# Reading a nanobody's interface with a DUF4272 protein

The target is a DUF4272 domain-containing protein from Bacteroidota.

Target sequence: MTEEQKIKVREFNNQIIADKNYRFNSWLPVLEDPNMRSLDEIKGRMSVMNALINISFEAPITFIRKWIEKHDLTSHLSNWENEILLKDNDELSDYEINSLRWYLEGLWALMWATKTVPNLDETEWCGENMATFLPDLEENETNEKISQLKELRTDDEVYNMLDLYYRFHWYCVDERIKGVEAKINEGIVYERRKALEWLINKDSDWDDIEMGT

Starting nanobody (numbered sequentially, not by an antibody scheme): QVQLVESGGGLVQAGGSLRLSCAASGLTFFILAMAWFRRAPGKEREFVAAITVMLGITYYADSVKGRFTISRDHAKNTVSLQMNSLRPEDTAVYYCAAMMFGNSGTVRAEESYEYWGQGTRVTVSA

Modelled complex:
Amino acid sequence: MTEEQKIKVREFNNQIIADKNYRFNSWLPVLEDPNMRSLDEIKGRMSVMNALINISFEAPITFIRKWIEKHDLTSHLSNWENEILLKDNDELSDYEINSLRWYLEGLWALMWATKTVPNLDETEWCGENMATFLPDLEENETNEKISQLKELRTDDEVYNMLDLYYRFHWYCVDERIKGVEAKINEGIVYERRKALEWLINKDSDWDDIEMGT
Amino acid sequence: QVQLVESGGGLVQAGGSLRLSCAASGLTFFILAMAWFRRAPGKEREFVAAITVMLGITYYADSVKGRFTISRDHAKNTVSLQMNSLRPEDTAVYYCAAMMFGNSGTVRAEESYEYWGQGTRVTVSA
């Protein structure tokens, strides 16, 4: 993308934020060029995130680990997630369980990126029909629903959405620092931004994504 | 704030069926899971069934497995409990409960649920 194109995206998104009566920081920089992950990497990440979310809802870790191995998905796990899979369910901390439950929103952003769902409305949680698009591990379904995905949004579409979520995140943080709640949920914004940051930079590490505002 | 309203309770003969419903209103976008608990006369409240909102993962107490089915209607923001092959020991007040997003508690634990309905009475006659 040219610098001019990046500035136009920033201006467009600042106007969206202003129209919603959110606050924005005109000093926030433009994002760097997209260096998108492959569709196969994205599908792999969606697959392991879905599987790991089940652990936070009491699915046996041994079952989830075997499901991931059976479908050749182990290379898509982060280092932290590999540590989780070595534990017994009763060894999980509240922090670990809560972190995995928040994967629902990051997974929703990846579902948007693969055109599985049409939008990422910042005022709404992930859609309640989400399960219909994902393997049902309770029913021991294969990974077919994700592995059959063939579409990915363009670099420009992902860049624009990430730029918007970066600016939403600044707004949420600024309100929290001022001791008030923003009109949108910071957790939703954070987790969707994190997934989009991982997606747009093929060299990023899920465990070490820069989330500064 | 979430408000929960149960309905569908009543008197039924053993072996019969009953369908309970729970309507959620208010800030329902923050609900992570919905559950049914019950309190029999002289007993503590106990877990019956739950369903997670996003993935539809279901949970059942051993005493009701195969007889009760929990389901959720996305459009109406309701959860239902289909109770079949009812027994006198199923006699209780049934409560709907909601676990909110950000909670890390187990889905079966009463303490994980922040909002509760007033309850609906189910009586199963011999």

All structures and binding changes described here are computed predictions, not experimental observations.

## The CDR1 and CDR3 contacts

Q: Is binding better after F to G at position 29, in the binder's CDR1?

A: Better, yes, in the prediction. F29 rests against target W125 and makes a backbone hydrogen bond to it, whereas G29 hardly reaches it. Binder M54 also picks up target G127, and binder L55 leaves target L104. These contacts do not explain the gain, though glycine may let the loop relax. The mutation is carried forward.

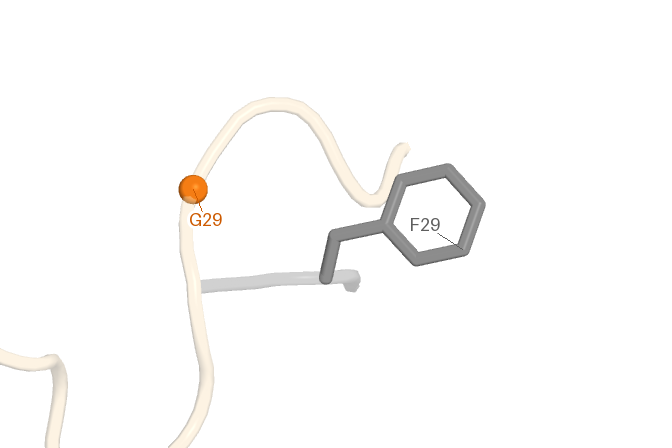
F to G at position 29, with the old binder laid onto the new pose: old side chain gray, new orange, and no target residue (blue in other close-ups) near enough to draw. Throughout, dashed lines are the polar contacts of just the one model drawn; the text counts only contacts that most of the models share.

Q: Should S to N at position 104, in CDR3, be avoided?

A: Yes, predicted binding drops far below the best design so far. The small serine fits against target D94, I97 and N98. The variant cannot be placed reliably, so crowding by the larger amide is only an inference.

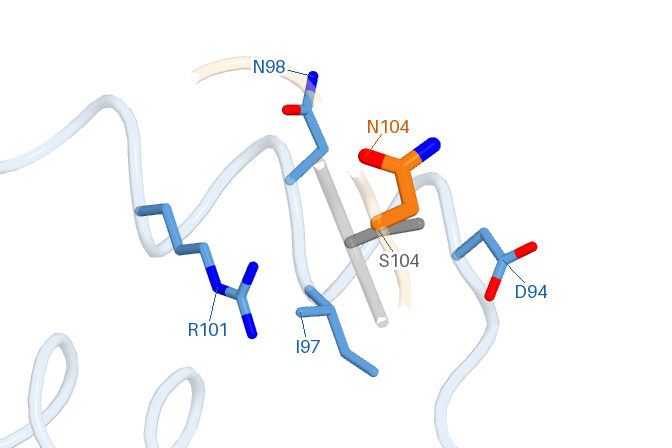
S to N at position 104, with target D94, I97, N98 and R101.

Q: Is F to Y at position 101, in CDR3, a gain, a loss or neutral for binding?

A: A predicted loss. F101 lies against target R101, W102 and W125. Tyrosine keeps W125 but trades the other two for target L104. Its added hydroxyl may suit this largely nonpolar patch poorly and shift the ring. Phenylalanine stays.

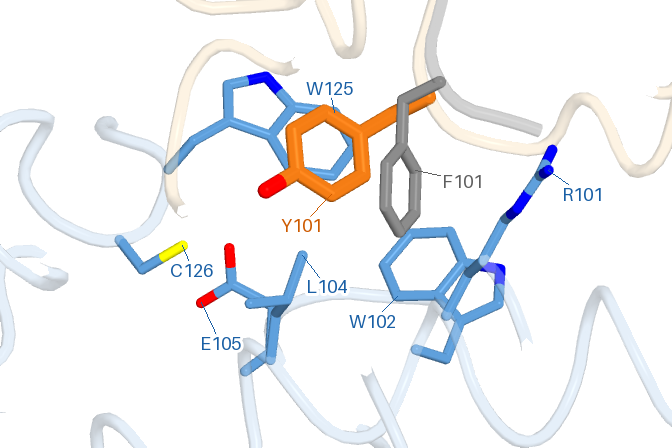
F to Y at position 101, with target R101, W102, L104 and W125.

## The CDR2 and CDR3 side chains

Q: Does I to K at position 57, in CDR2, improve binding, or not?

A: It does not. Modelled binding is much worse. Isoleucine meets the ring of target F57, a natural hydrophobic pairing. A charged lysine probably serves that ring badly, although there is no trustworthy pose to show it.

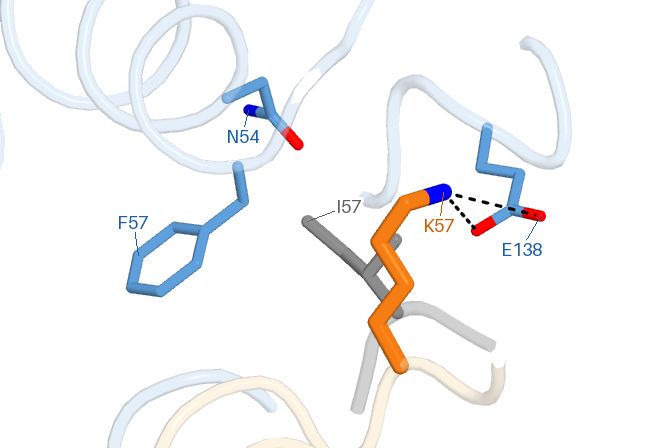
I to K at position 57, with target N54, F57 and E138.

Q: Should M to D at position 54, in CDR2, together with F to L at position 101 be avoided?

A: Yes, expected binding falls sharply, and the pose becomes uncertain. M54 lies along target L104, C126, G127 and E128, with a backbone hydrogen bond to A131. Aspartate could bring a negative charge close to E128, while leucine removes the ring that meets the target's tryptophans. Either mutation, or both, may be responsible.

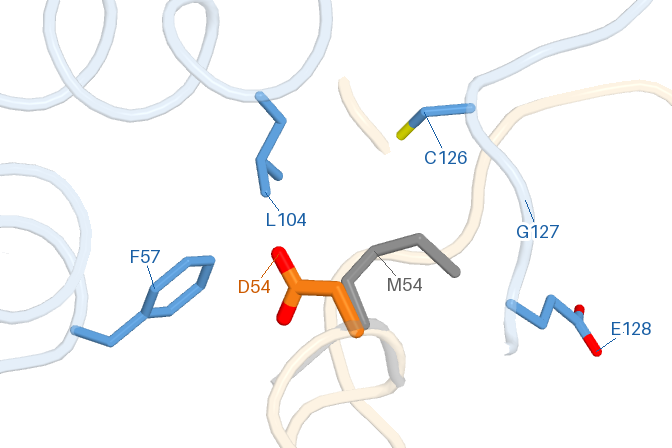
M to D at position 54, laid onto the earlier pose, with target L104, C126, G127 and E128.

Q: How would you label Y to Q at position 59, in CDR2: gain, loss or neutral?

A: Loss, by prediction. Both side chains hydrogen-bond to the backbone of target F57, but only tyrosine also leans on target E58. The binder's CDR3 loses contact with target W102 and I97 too. The ring seems to offer support that the hydrogen bond alone cannot.

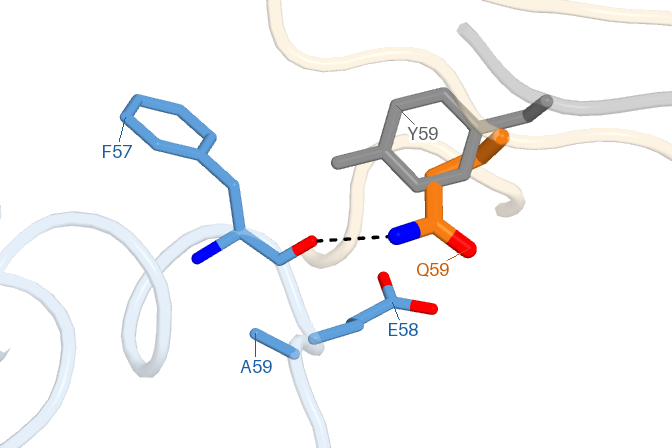
Y to Q at position 59, with target F57, E58 and A59.

Q: Is binding better after L to W at position 55, in CDR2, plus F to L at position 101?

A: No, it is predicted to be far worse, with no dependable pose. L55 sits against target I53, where tryptophan may be too bulky. However, leucine at binder position 101 also appears in the previous pair, so the tryptophan cannot be singled out.

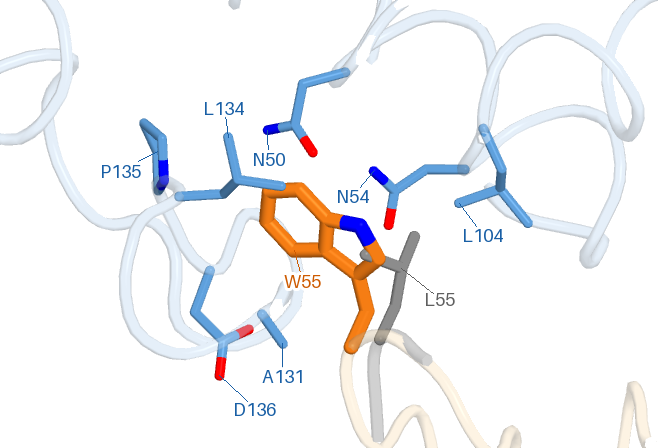
L to W at position 55, laid onto the earlier pose, with target N50, N54, L104, A131 and L134.

Q: Is S to L at position 104 a mutation to avoid?

A: Yes, computed binding drops steeply. Serine's fit against target D94, I97 and N98 gives way to an unresolved arrangement. Nonpolar leucine fares as poorly as polar asparagine, which suggests a problem of size.

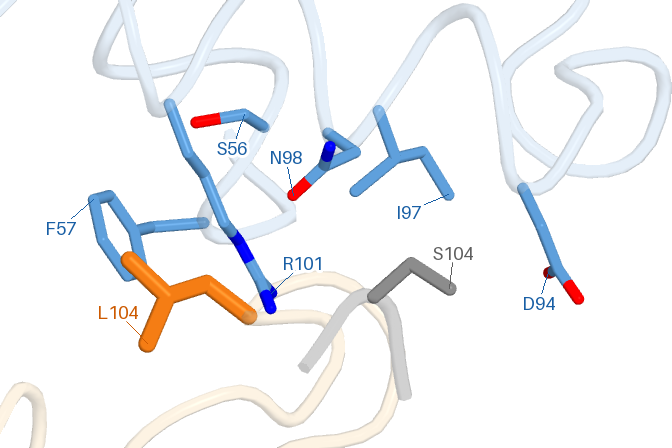
S to L at position 104, laid onto the earlier pose, with target D94, I97, N98 and R101.

Q: Gain, loss or neutral: what is T to N at position 58, in CDR2?

A: Neutral, in the model. T58 hydrogen-bonds to target E138 through both backbone and side chain, while asparagine only grazes it. Those bonds apparently add little, perhaps because water can replace them. Threonine stays.

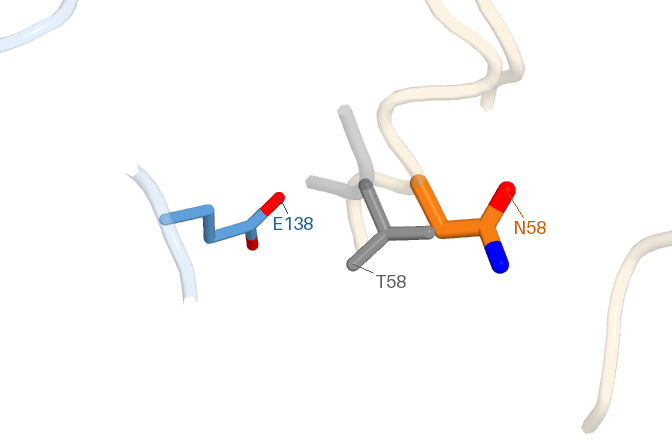
T to N at position 58, with target E138.

Q: Is binding better after S to I at position 104, or not?

A: No, the prediction is far worse. Serine nestles against target D94, I97 and N98, but the variant with branched isoleucine finds no convincing placement. This strengthens the inference that space here is tight.

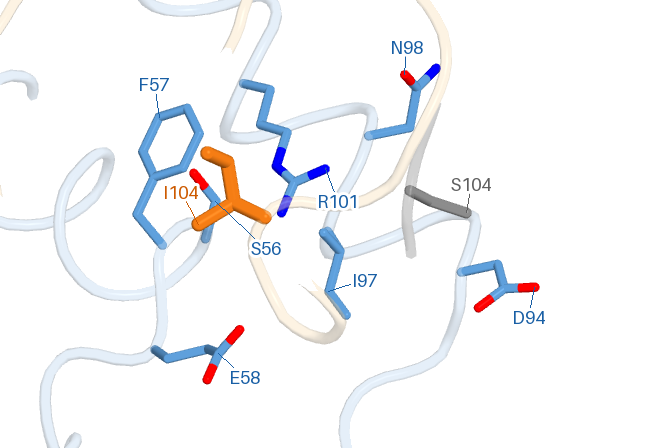
S to I at position 104, laid onto the earlier pose, with target F57, D94, I97 and N98.

Q: Should G to A at position 56, in CDR2, be avoided?

A: Not necessarily; it is predicted to be neutral. Both residues only skim target E138, so the extra methyl group seems neither to help nor to obstruct. Glycine stays.

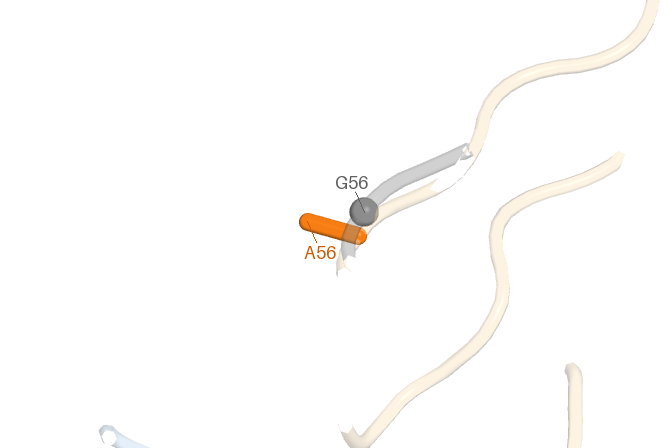
G to A at position 56, with no target residue near enough to draw.

## CDR3 beside target E58

Q: Does V to K at position 107, in CDR3, count as a gain, a loss or neutral?

A: A large predicted loss. V107 makes a backbone hydrogen bond to target E58. Lysine might look like a partner for that glutamate, but the variant has no reliable pose. Repulsion from nearby target R101 is one possible reason.

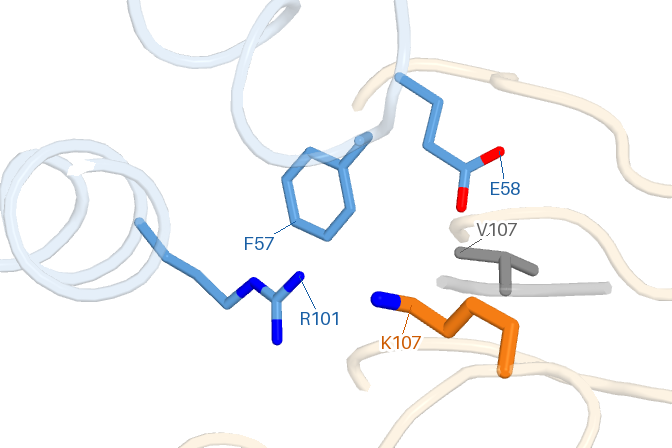
V to K at position 107, with target F57, E58 and R101.

Q: Is binding better after T to S at position 106 together with V to P at position 107?

A: Yes, it is predicted to be far better. T106 scarcely reaches target E58, whereas serine hydrogen-bonds to it. Proline gives up valine's backbone bond and only brushes target E58 and R101, and binder Y59 also loses its contact with E58. Proline may stiffen the loop in a shape that presents the serine, but neither mutation is tested alone. Both are carried forward.

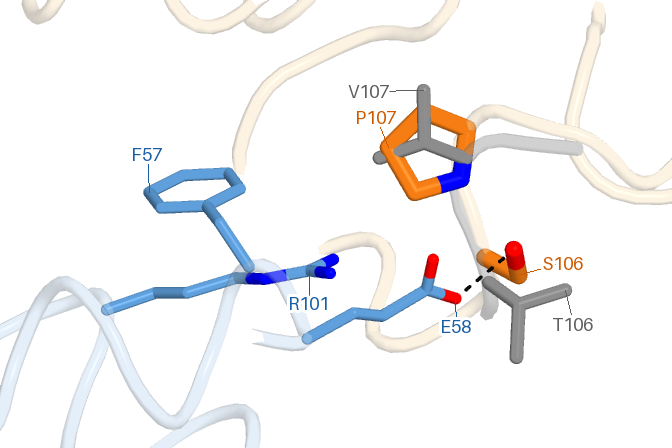
T to S at position 106 and V to P at position 107, with target F57, E58 and R101.

## The loops facing target W125, E58 and E138

Q: Should F to G at position 30, in CDR1, be avoided?

A: No, it boosts predicted binding over the best design so far. F30 presses on target W125, and glycine largely withdraws from it. Binder S104 gains contact with target N98, while binder L55 loses target A131. As at position 29, removing a ring may let the other loops settle. This mutation is kept.

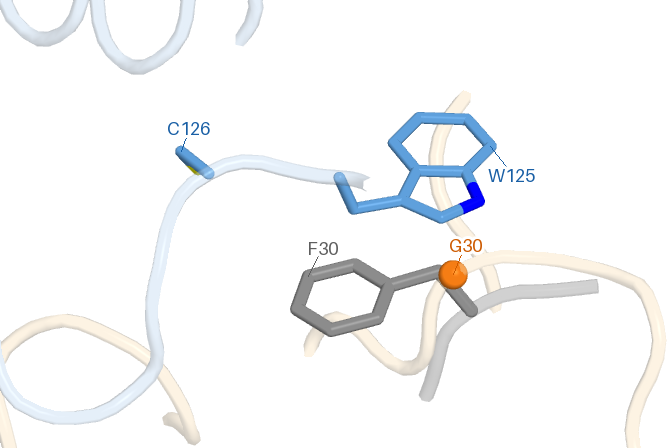
F to G at position 30, with target W125 and C126.

Q: Which label fits G to E at position 102 with S to G at position 106, both in CDR3: gain, loss or neutral?

A: Loss, and a large one in the model. G102 lightly touches target N98 and W102; glutamate adds a charge with only glancing contacts to target N98, W125 and N185. Glycine at position 106 forfeits the hydrogen bond to target E58. Both could be costly, and their shares cannot be separated.

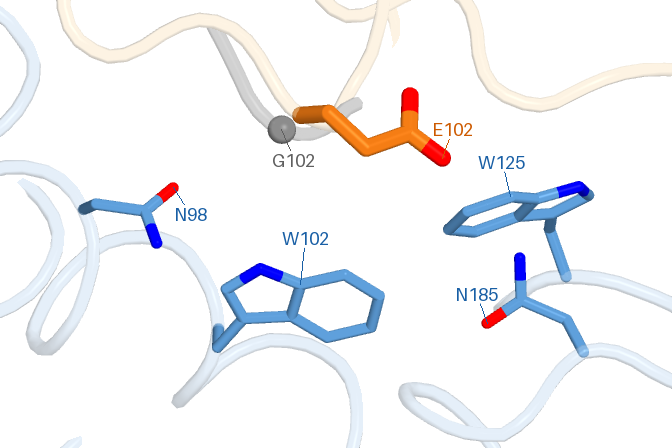
G to E at position 102, with target N98, W102, W125 and N185.

Q: Does binding improve after F to Y at position 101 plus S to N at position 106?

A: No, it is expected to be much worse. Yet tyrosine keeps phenylalanine's contacts with target W102, L104 and W125, and asparagine still hydrogen-bonds to target E58. Binder M54 loses target M130, but the contacts hardly explain so large a drop.

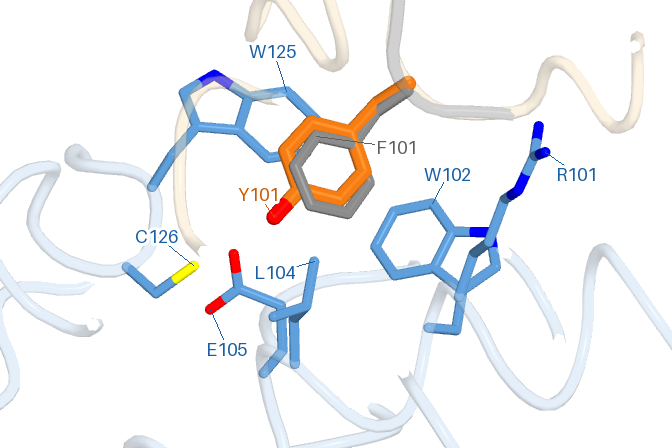
F to Y at position 101, with target W102, L104, E105 and W125.

Q: Should T to N at position 58 be avoided now that the best design so far has changed?

A: Not necessarily; predicted binding is again about the same. Here threonine already has only marginal contact with target E138, as does asparagine, so there seems little to lose. Threonine remains.

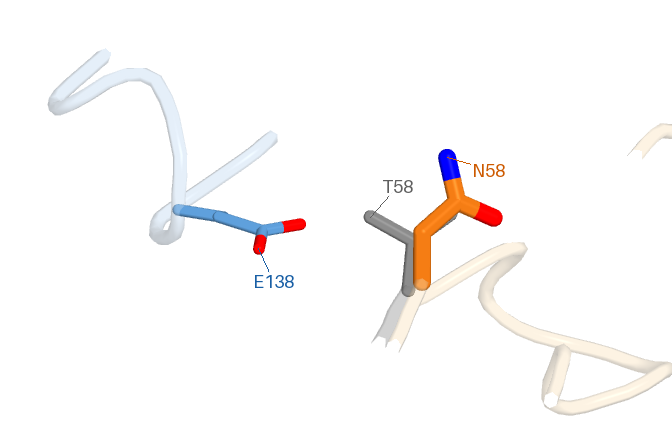
T to N at position 58, beside target E138.

Q: Is T to R at position 58 with F to M at position 101 a gain, a loss or neutral?

A: Neutral, as computed. Arginine turns a marginal contact into a backbone hydrogen bond to target E138 and a salt bridge with target E139. Methionine keeps target W102 and W125 but loses L104. The mutations may offset each other, or each may matter little. Neither is kept.

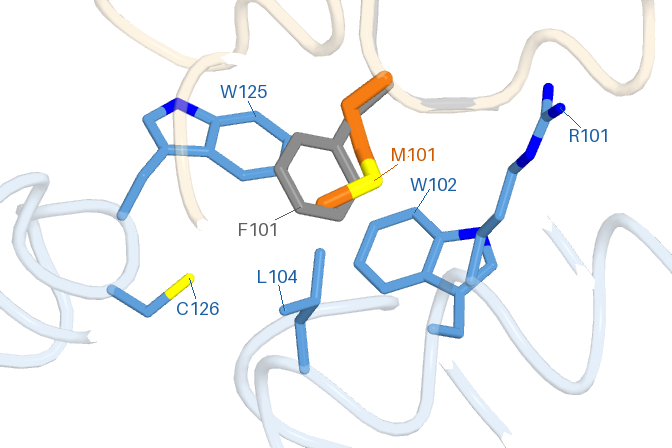
F to M at position 101, with target R101, W102, L104 and W125.

## The whole interface

The best design overall carries F to G at positions 29 and 30, T to S at position 106 and V to P at position 107. It is predicted to bind far better than the start, with a confidently modelled interface.

Its sequence: QVQLVESGGGLVQAGGSLRLSCAASGLTGGILAMAWFRRAPGKEREFVAAITVMLGITYYADSVKGRFTISRDHAKNTVSLQMNSLRPEDTAVYYCAAMMFGNSGSPRAEESYEYWGQGTRVTVSA

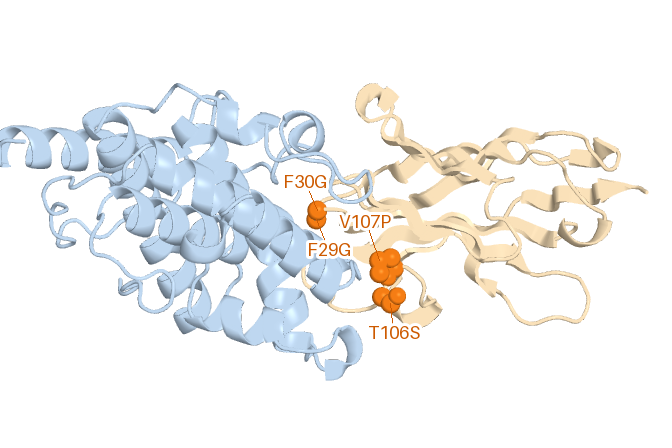
The whole final complex, with the target pale blue, the binder pale orange and side chains that differ from the start as orange spheres.

The predictions favor a largely hydrophobic CDR2. Binder M54 and L55 cover target L104 and its neighbors, with M54 also bonding to the backbone of target A131. Binder T52, I57 and the aromatic Y59 gather around target F57, while framework R72 forms a salt bridge with target E128.

In CDR3, they favor phenylalanine at position 101 against target W102, L104 and W125, a small serine at 104, and the serine and proline pair at 106 and 107 beside target E58. Binder N103 and G105 hold target R101 through backbone hydrogen bonds. In CDR1, glycine is preferred to phenylalanine at 29 and 30, and CDR2 positions 56 and 58 tolerate the modest changes tried.

The predictions argue against larger side chains at binder position 104, lysine at 57 or 107, glutamine at 59 and tyrosine at 101. Aspartate at 54, tryptophan at 55, leucine at 101, glutamate at 102 and glycine or asparagine at 106 also look risky, though only on the evidence of paired mutations.